# Reshaping a nanobody against an ANR family transcriptional regulator

The target was an ANR family transcriptional regulator from Haemophilus parahaemolyticus, or possibly one domain of it: MQPLKNFTTLLESPEAYNARVRAVHLEKMAAREEKDKPRRHKLYTEAAELWEKAKALKQCADLMAYCERRKAYCLSTAALASK

The starting binder was a nanobody (VHH): EVQLVESGGGLVQPGGSLRLSCAASGRTSGIIIMGWYRQAPGKGRELVAGISRFSGTTGYADSVKGRFTISRDNAKNTLYLQMNSLRPEDTAVYYCAFLDPFSPTITADLYLYWGQGTLVTVSS

Predicted structure:
């Protein structure tokens, strides 16, 4: 199955799309890591960095705000995982 | 799940106008981007217009700039496309689509929710 990719090109660059998809992947991996707290912390921290990259590459304000909210979630959740 | 129903298509003469609607129902809370696509007979789907849900940032394909206006009513979960100065090349099935930015995986293309489409025919 191949969904349409060009829906977001009016509001999101291909580079921003790639960063967002990778951020989502890391965030989902972090959520599944319940036992290894240092790895969970690292995965959420890396996801936050990708959310920031996606935000910096976007021009659409709603997507920028969405990325900022996901970054904040990842950082706060990483902090809980370390302590 | 999101269900989408398009309406407002029909037969119109060149230079005429139509207004398309897309009603959304179901779990819409994660939706950030909404848009219209069209598919002419024998061609692939073409992006027409997009709008962001909260800020209302819009984008248009060059072929429709100045003639089409996308808008939305968030209280009704409804997306609109006002089509003016219609041309025969605008003849197509028009689809609305909604995007949740958290849905895609790193290894897959973005998945969108789709309606069944509404036919617009521009002909003398």
């Amino acid at each position: 199955m191949q969904p349409l990719k060009n829906f977001t090109t009016l509001l999101e660059s291909p580079e921003a799309y790639n960063a967002r998809v990778r951020a989502v992947h890391l965030e989902k991996m972090a959520a599944r890591e319940e036992k290894d707290k240092p790895r969970r912390h690292k995965l959420y921290t890396e996801a936050a960095e990708l959310w920031e990259k996606a935000k910096a590459l976007k021009q659409c304000a709603d997507l920028m705000a969405y990325c900022e909210r996901r970054k904040a979630y990842c950082l706060s959740t990483a902090a809980l995982a370390s302590k | 799940e999101v269900q989408l129903v398009e309406s407002g298509g029909g037969l119109v003469q060149p230079g005429g106008s139509l207004r398309l609607s897309c009603a959304a129902s179901g779990r819409t809370s994660g939706i950030i981007i909404m848009g219209w696509y069209r598919q002419a007979p024998g061609k692939g789907r073409e992006l027409v217009a997009g709008i962001s849900r909260f800020s209302g940032t819009t984008g248009y394909a060059d072929s429709v700039k100045g003639r089409f206006t996308i808008s939305r009513d968030n209280a009704k979960n409804t997306l609109y496309l006002q089509m003016n100065s219609l041309r025969p090349e605008d003849t197509a099935v028009y689809y609305c689509a909604f995007l949740d930015p958290f849905s895609p995986t790193i290894t897959a293309d973005l998945y969108l929710y789709w309606g069944q489409g509404t036919l617009v025919t521009v002909s003398s």

All structures and binding effects described here were predicted by computation, not measured. Numbering is sequential along each chain and follows no antibody scheme.

The site was mostly helical. Near the target's N-terminus, L4, F7, L10 and L11 formed a hydrophobic patch that met the nanobody's framework and parts of its CDR1 and CDR3 loops. Target D62 accepted hydrogen bonds from CDR2, with L63 and Y66 close by. A further target surface, including R20, V21, V24, E27, K28 and W51, faced CDR3.

Each trial altered the baseline, meaning the best design up to that point, and was compared with it.

## The central contacts and the CDR3 surface

Trial 1 combined I32->N, T57->L and L99->D. Binder I32 had rested against target D62 and Y66, T57 against target C60, and L99 against target F7. The model indicated a greatly weakened interface and could not place the nanobody reliably. Putting polar groups at hydrophobic contacts, particularly a charge beside F7, was a plausible cause, though the substitutions were not tested separately.

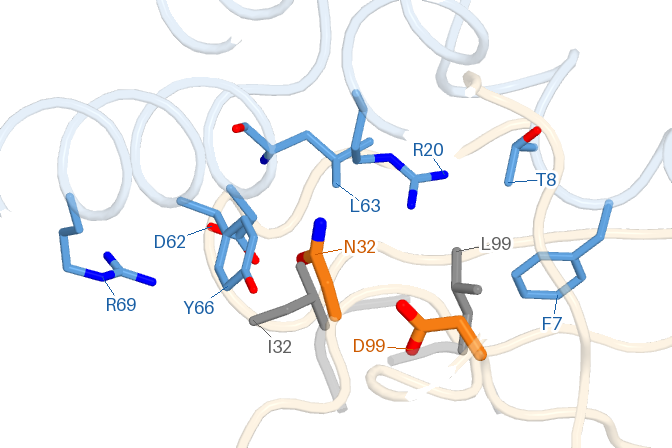
I32->N and L99->D are laid onto the earlier pose near target F7, D62 and Y66, with old side chains gray, new ones orange and target residues blue. The close-ups each come from a single predicted structure, whose polar contacts are dashed; a bond that most other predictions lack is treated as absent in the text.

Trial 2 made F102->D, replacing a ring that lay against target V24, E27, K28 and W51. Predicted binding went down. The nanobody shifted, the aspartate formed a salt bridge with target R69, and binder P101 lost its hold on target R20 and L63. The charge pair apparently could not replace the ring's broad contact.

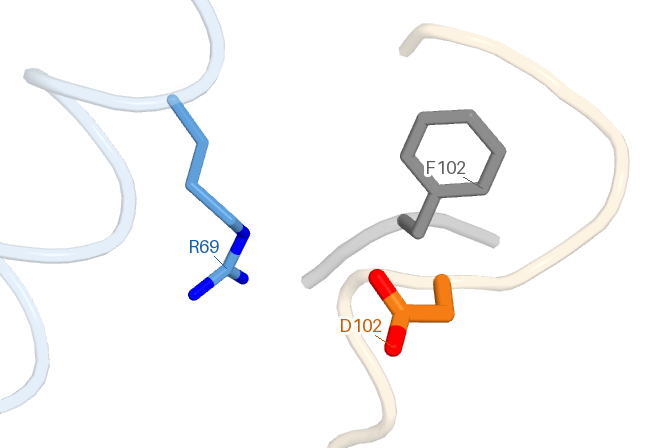
F102->D is shown with target R69, the old binder laid onto the new pose.

Trial 3 introduced T105->S, I106->L and Y111->W. Binder T105 had no consistent partner, while I106 touched target V21 and Y111 touched target P3. Their combined effect was to leave predicted binding about as it was. None of the new residues kept a stable contact, although binder L47 gained one with target K5. The lost contacts seemed dispensable, and the starting design remained the baseline.

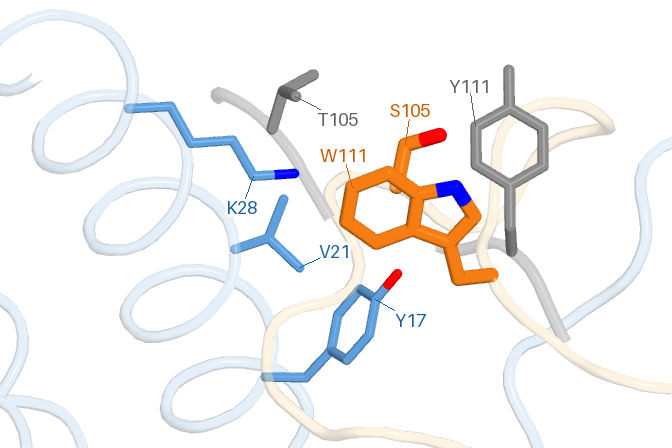
Y111->W and T105->S are shown with target Y17, V21 and K28, the old binder laid onto the new pose.

## CDR1 and CDR2 around target F7 and D62

Trial 4 paired I33->W with S52->R. Binder I33 had sat among target F7, L11 and L63, and S52 had hydrogen-bonded to target D62. The prediction read as a large loss in affinity, and no dependable binding arrangement emerged. Although arginine can pair with aspartate, these larger side chains may simply have lacked room.

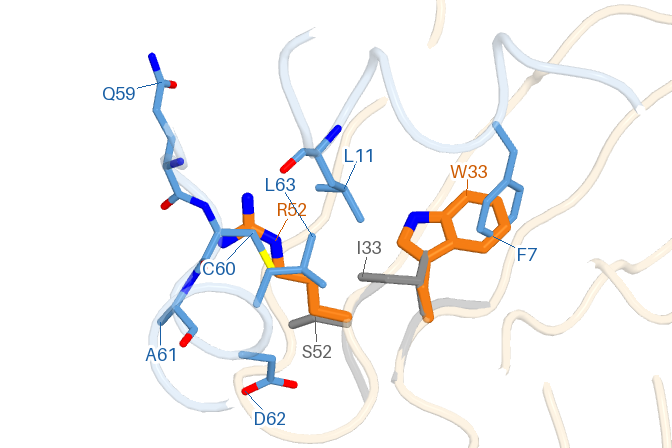
I33->W and S52->R are laid onto the earlier pose near target F7, L11, D62 and L63.

Trial 5 made R53->K and F54->L. Both original residues bonded to target D62 through their backbones, and F54 also leaned against it. Predicted affinity was roughly maintained, so the baseline stood. The backbone bonds survived, while the extra contact at position 54 disappeared, as did that between binder R45 and target L4. These positions probably tolerated the change because their main chain did the bonding.

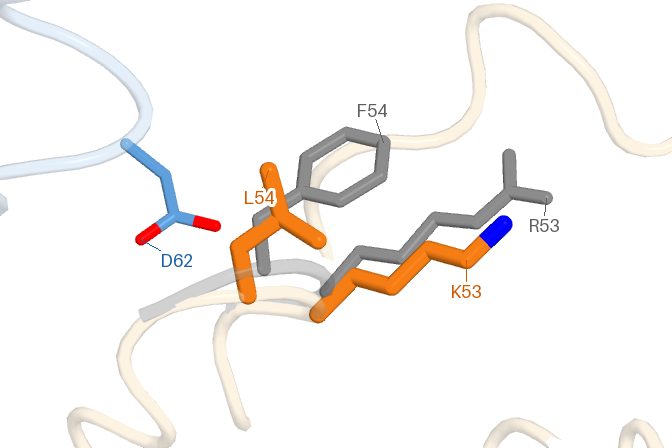
F54->L and R53->K are shown beside target D62.

Trial 6 combined G35->W, S52->Y and P101->I. Binder G35 had grazed target F7, and S52 had bonded to target D62. Binder P101 had touched target R20, L63 and Y66, with a backbone hydrogen bond to R20. The variant was predicted to be a far weaker binder than the baseline, with no trustworthy placement. Crowding by the aromatic rings seemed likely, though losing proline could also have altered CDR3.

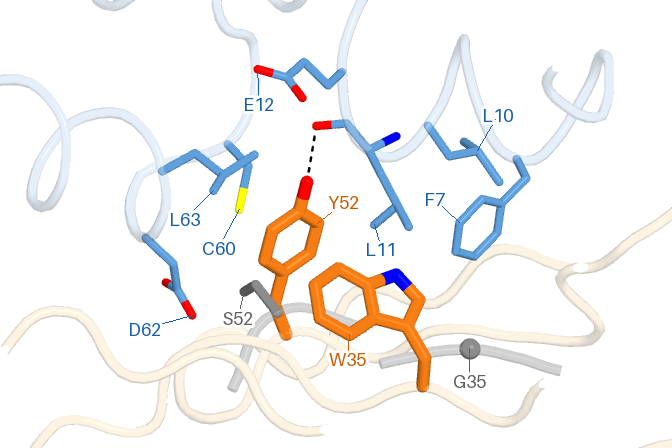
S52->Y and G35->W are shown near target F7, L11, D62 and L63.

Trial 7 made I32->L and I33->L. Binder I32 had contacted target D62 and Y66, and I33 had contacted target F7, L11 and L63. According to the model, the pair strengthened the interface, and both entered the baseline. L32 added target L63, which binder P101 stopped touching, while L33 exchanged target L11 for T8. Leucine keeps isoleucine's size and hydrophobicity but branches farther from the backbone, which perhaps fitted better at one or both positions.

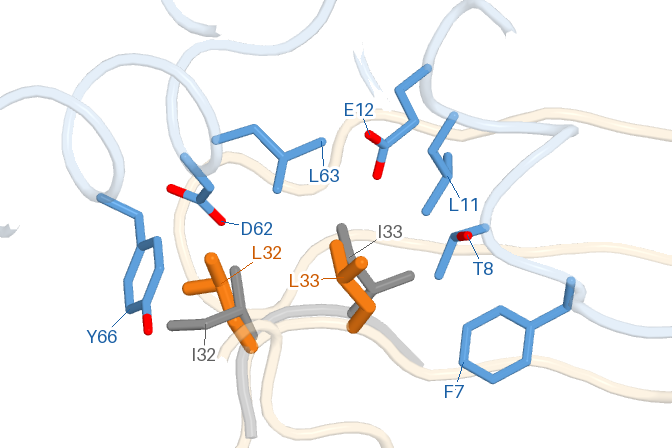
I33->L and I32->L are shown with target F7, T8, L11, D62, L63 and Y66.

Trial 8 introduced S55->V, T58->F and G59->S. The backbone of binder S55 had bonded to target D62, while T58 had brushed target L11, and G59 target L10 and L11. Computed binding fell sharply, leaving the nanobody's position uncertain. Added bulk or the loss of glycine's flexibility may have distorted the loop around D62.

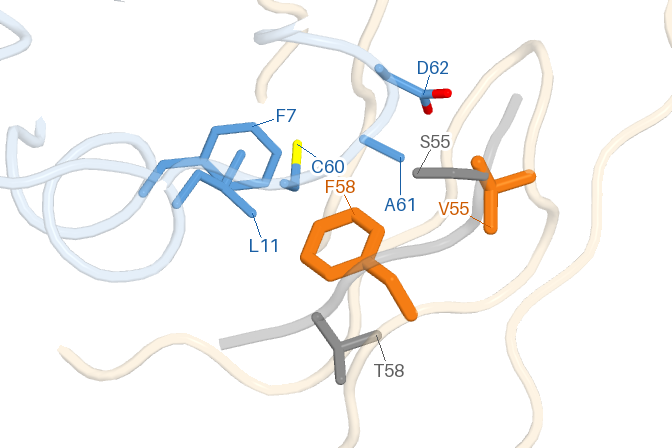
T58->F and S55->V are shown near target F7, L11, C60 and D62.

Trial 9 made G30->S at a CDR1 position with no lasting target contact. The substitution essentially left predicted binding alone and was not kept. Serine found no partner either, as expected for a position outside the interface.

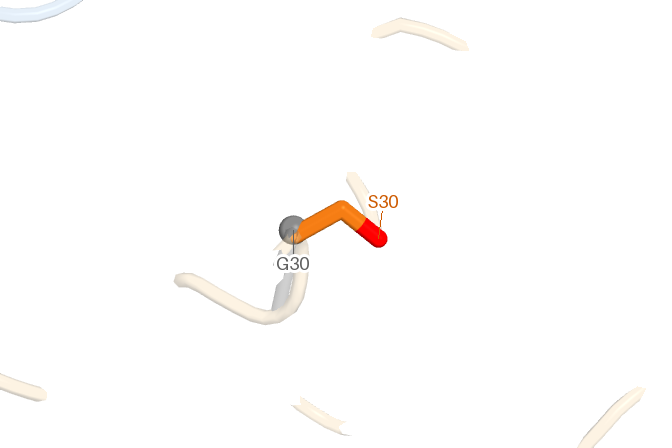
G30->S is shown with no target residue close enough to be drawn.

## CDR3 along the target helix from Y17 to K28

Trial 10 repeated F102->D on the baseline carrying L32 and L33, where the ring still met target V24, E27, K28 and W51. The calculation pointed to a large loss in affinity. This time aspartate had no stable partner, and binder P101 again let go of target R20. The two attempts suggested that F102 also helped hold its neighbor in place.

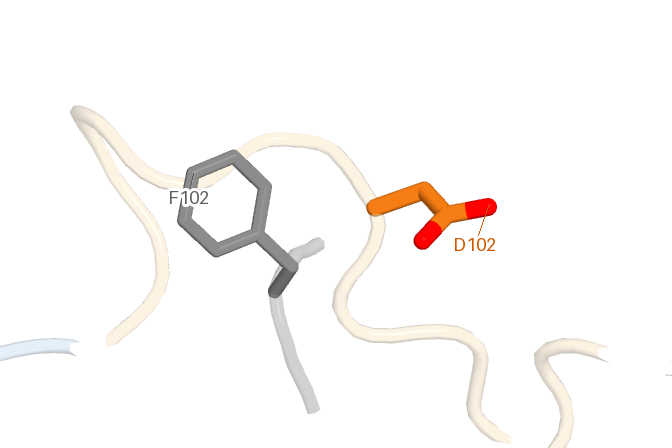
F102->D is shown with the old binder laid onto the new pose and no target residue near enough to draw.

Trial 11 made A108->G, replacing a residue that had no regular contact with the target. Predicted affinity improved, and G108 joined the baseline. Glycine made no firm contact itself, but the backbone of binder F102 gained a hydrogen bond to target K28. The benefit was presumably indirect, with glycine allowing the loop to settle differently.

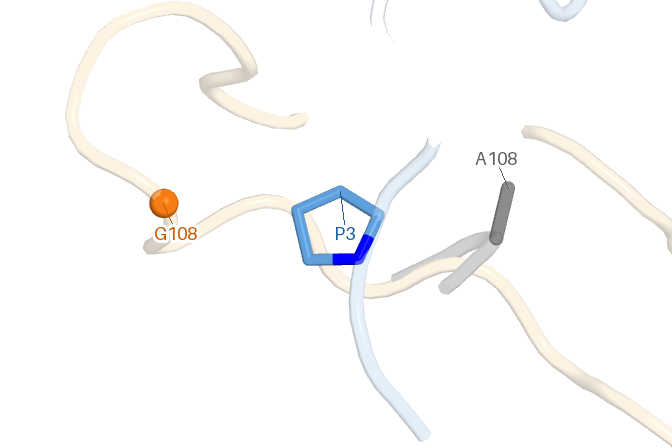
A108->G is shown near target P3, the old binder laid onto the new pose.

Trial 12 combined T57->V, P104->L and L110->A. In the baseline, binder T57 touched target C60, P104 only skimmed target K28, and L110 had no consistent partner. The variant was modelled as a stronger binder, and all three substitutions were carried forward.

V57 kept the C60 contact, while L104 spread across target V21, V24 and H25. A110 settled against target Y17 and bonded to it through its backbone, and binder D109 gained contact with target K5. Leucine plausibly covered a nonpolar stretch of helix while the smaller alanine let the backbone approach, but no single substitution could be credited.

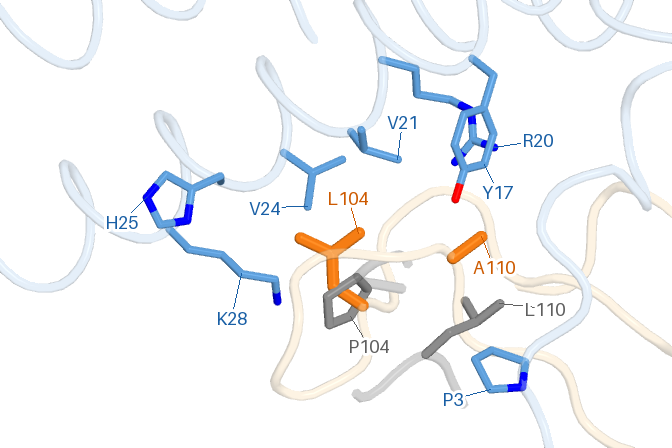
P104->L and L110->A are shown with target Y17, V21, V24, H25 and K28.

Trial 13 paired G50->I with L104->A. Binder G50 had lightly touched target L10 and L11, while L104 had covered target V21, V24 and H25. The model predicted a weaker interface. I50 reached target F7, L10 and L11, and binder I106 reached target H25. A104 gained a backbone bond to target K28 but kept only V21 of leucine's partners. Binder A110 and D109 lost target Y17 and K5, respectively. The losses along CDR3 seemingly outweighed the new contacts.

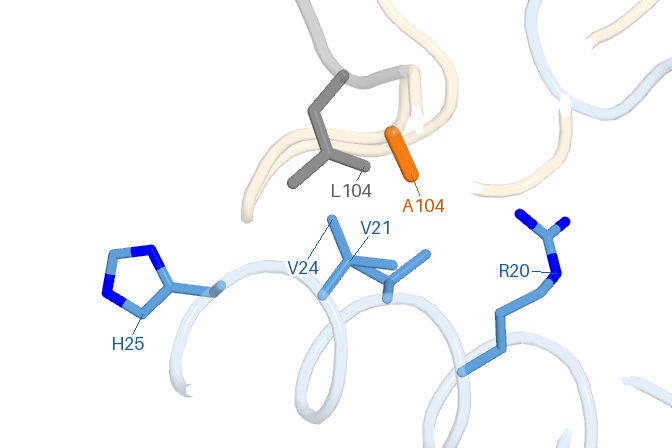
L104->A is shown with target R20, V21, V24 and H25.

Trial 14 made P101->E and G108->I. Binder P101 had bonded to target R20 and lain against R20 and Y66, while G108 had just reached target V21. Predicted binding dropped steeply, and the nanobody moved. E101 kept target Y66 and formed a salt bridge with R69, and binder Y37 and L104 found new hydrogen bonds. However, binder F102 lost target V24 and E27, and L32 lost target L63. Replacing proline and glycine, both strong influences on backbone shape, probably rearranged the loop.

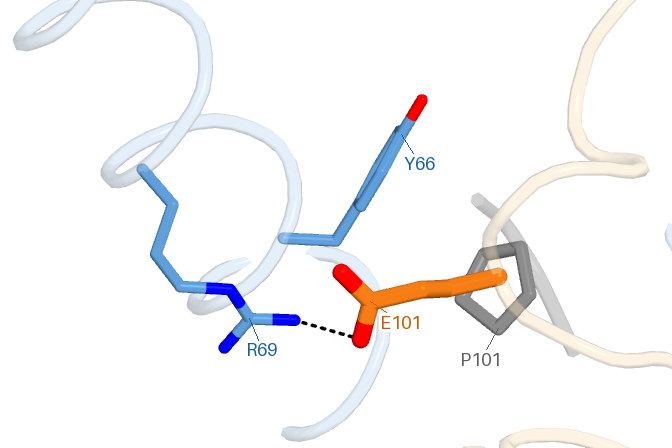
P101->E is shown with target Y66 and R69, the old binder laid onto the new pose.

Trial 15 combined F102->S and L104->P. Together the old residues had covered target V21, V24, H25, E27, K28 and W51. The effect was to reduce predicted binding greatly. S102 merely brushed target V24 and Y66, P104 scarcely reached target K28, and binder D109 lost target K5. Stripping so much hydrophobic cover from the helix was the likely cause.

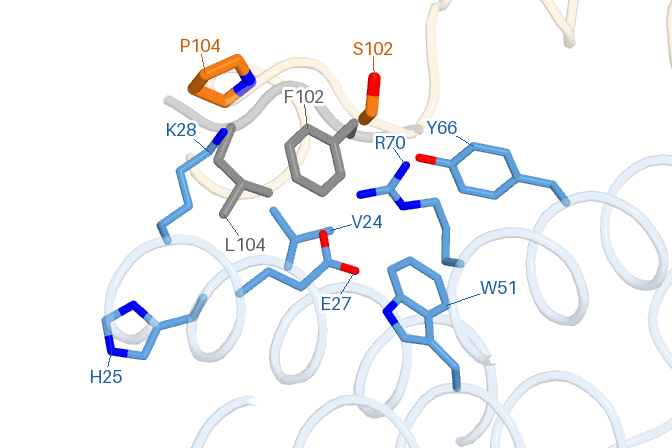
F102->S and L104->P are shown with target V24, H25, E27, K28, W51 and Y66.

## Target F7 and the surrounding surfaces

Trial 16 made L99->V and A110->Y. Binder L99 had touched target F7, and A110 had held target Y17 through close contact and a backbone bond. The prediction suggested a large loss in affinity. V99 still met F7, and Y110 touched target Y17 and R20, hydrogen-bonding to the latter. The backbone bond to Y17 was gone, as was binder D109's contact with target K5. Tyrosine may have pushed the loop away, though the contacts alone did not explain so large a drop.

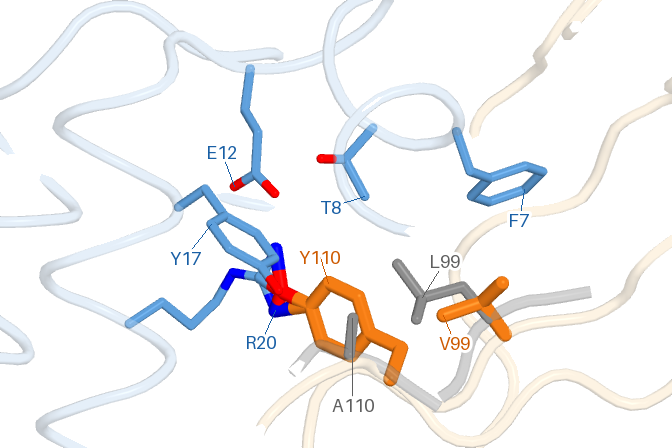
A110->Y and L99->V are shown with target F7, Y17 and R20.

Trial 17 paired L33->V with G59->L. Binder L33 had met target F7, T8 and L63, while G59 had grazed target L10 and L11. Computed affinity worsened. L59 engaged those leucines more fully, but V33 touched only target F7 and L11. Binder F102 also lost target W51, and D109 lost target K5. Valine may have been too short to span F7 and L63, or the bulk at position 59 may have disturbed the fit.

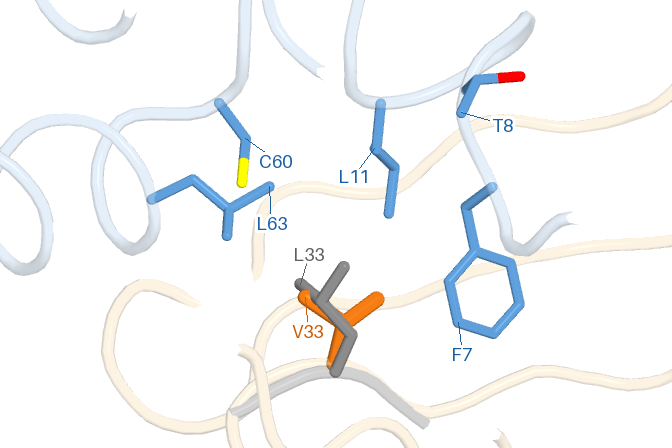
L33->V is shown with target F7, T8, L11 and L63.

## The target helix and D62

Trial 18 made L104->I, where leucine lay across target V21, V24 and H25. The variant was predicted to bind about as well as the baseline, which was retained. Isoleucine kept those partners and added target K28, suggesting that this surface accepted either branching pattern in a hydrophobic side chain of that size.

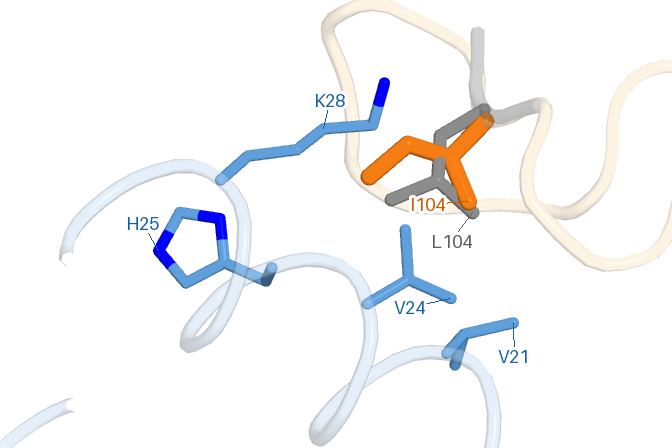
L104->I is shown with target V21, V24, H25 and K28.

Trial 19 made F54->Y, where phenylalanine rested on target D62 and bonded to it through the backbone. The model left the interface about equally strong, and the substitution was not adopted. Tyrosine preserved both interactions, again consistent with a mainly backbone role. Binder D109 lost target K5 at no evident cost, so that contact was unlikely to explain the earlier declines.

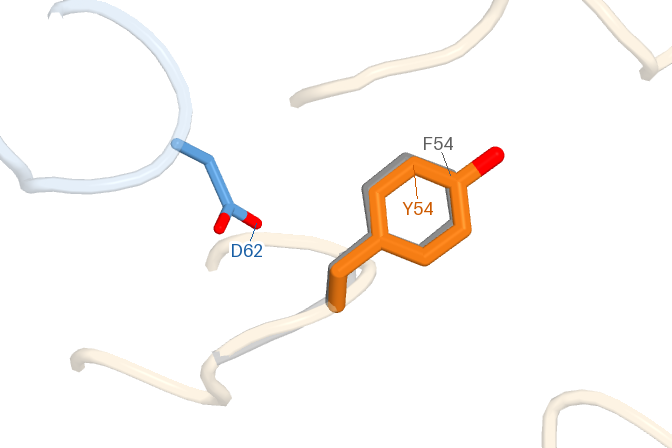
F54->Y is shown beside target D62.

## The whole interface

The best design overall came from trial 12: EVQLVESGGGLVQPGGSLRLSCAASGRTSGILLMGWYRQAPGKGRELVAGISRFSGVTGYADSVKGRFTISRDNAKNTLYLQMNSLRPEDTAVYYCAFLDPFSLTITGDAYLYWGQGTLVTVSS

It carried I32->L, I33->L, T57->V, P104->L, A108->G and L110->A. It was predicted to bind far better than the starting nanobody, and its interface was modelled with confidence.

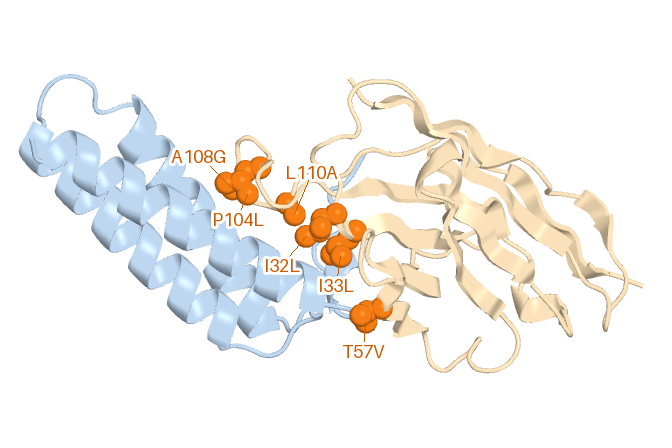
The final complex is shown with the target pale blue, the binder pale orange and side chains that differ from the start as orange spheres.

Around target F7 and L63, the predictions favored medium-sized hydrophobic side chains, with leucine at binder positions 32, 33 and 99. Framework residues Y37, R45, L47 and W114 also met the target's N-terminal region but were never varied. At target D62, the favored arrangement was a small hydrogen-bonding serine at binder position 52 and backbone bonds from positions 53 to 55, with some side-chain freedom at 53 and 54.

Along the target helix, the predictions favored phenylalanine at binder position 102 and leucine or isoleucine at 104, in a loop with proline at 101, glycine at 108 and a small alanine at 110. They disfavored aspartate at 102 and variants that gained a salt bridge to target R69 at the expense of hydrophobic contact. On evidence from combined substitutions only, they also argued against bulky residues at binder positions 33, 35, 52 and 110, polar residues at 32 and 99, and short side chains at 104.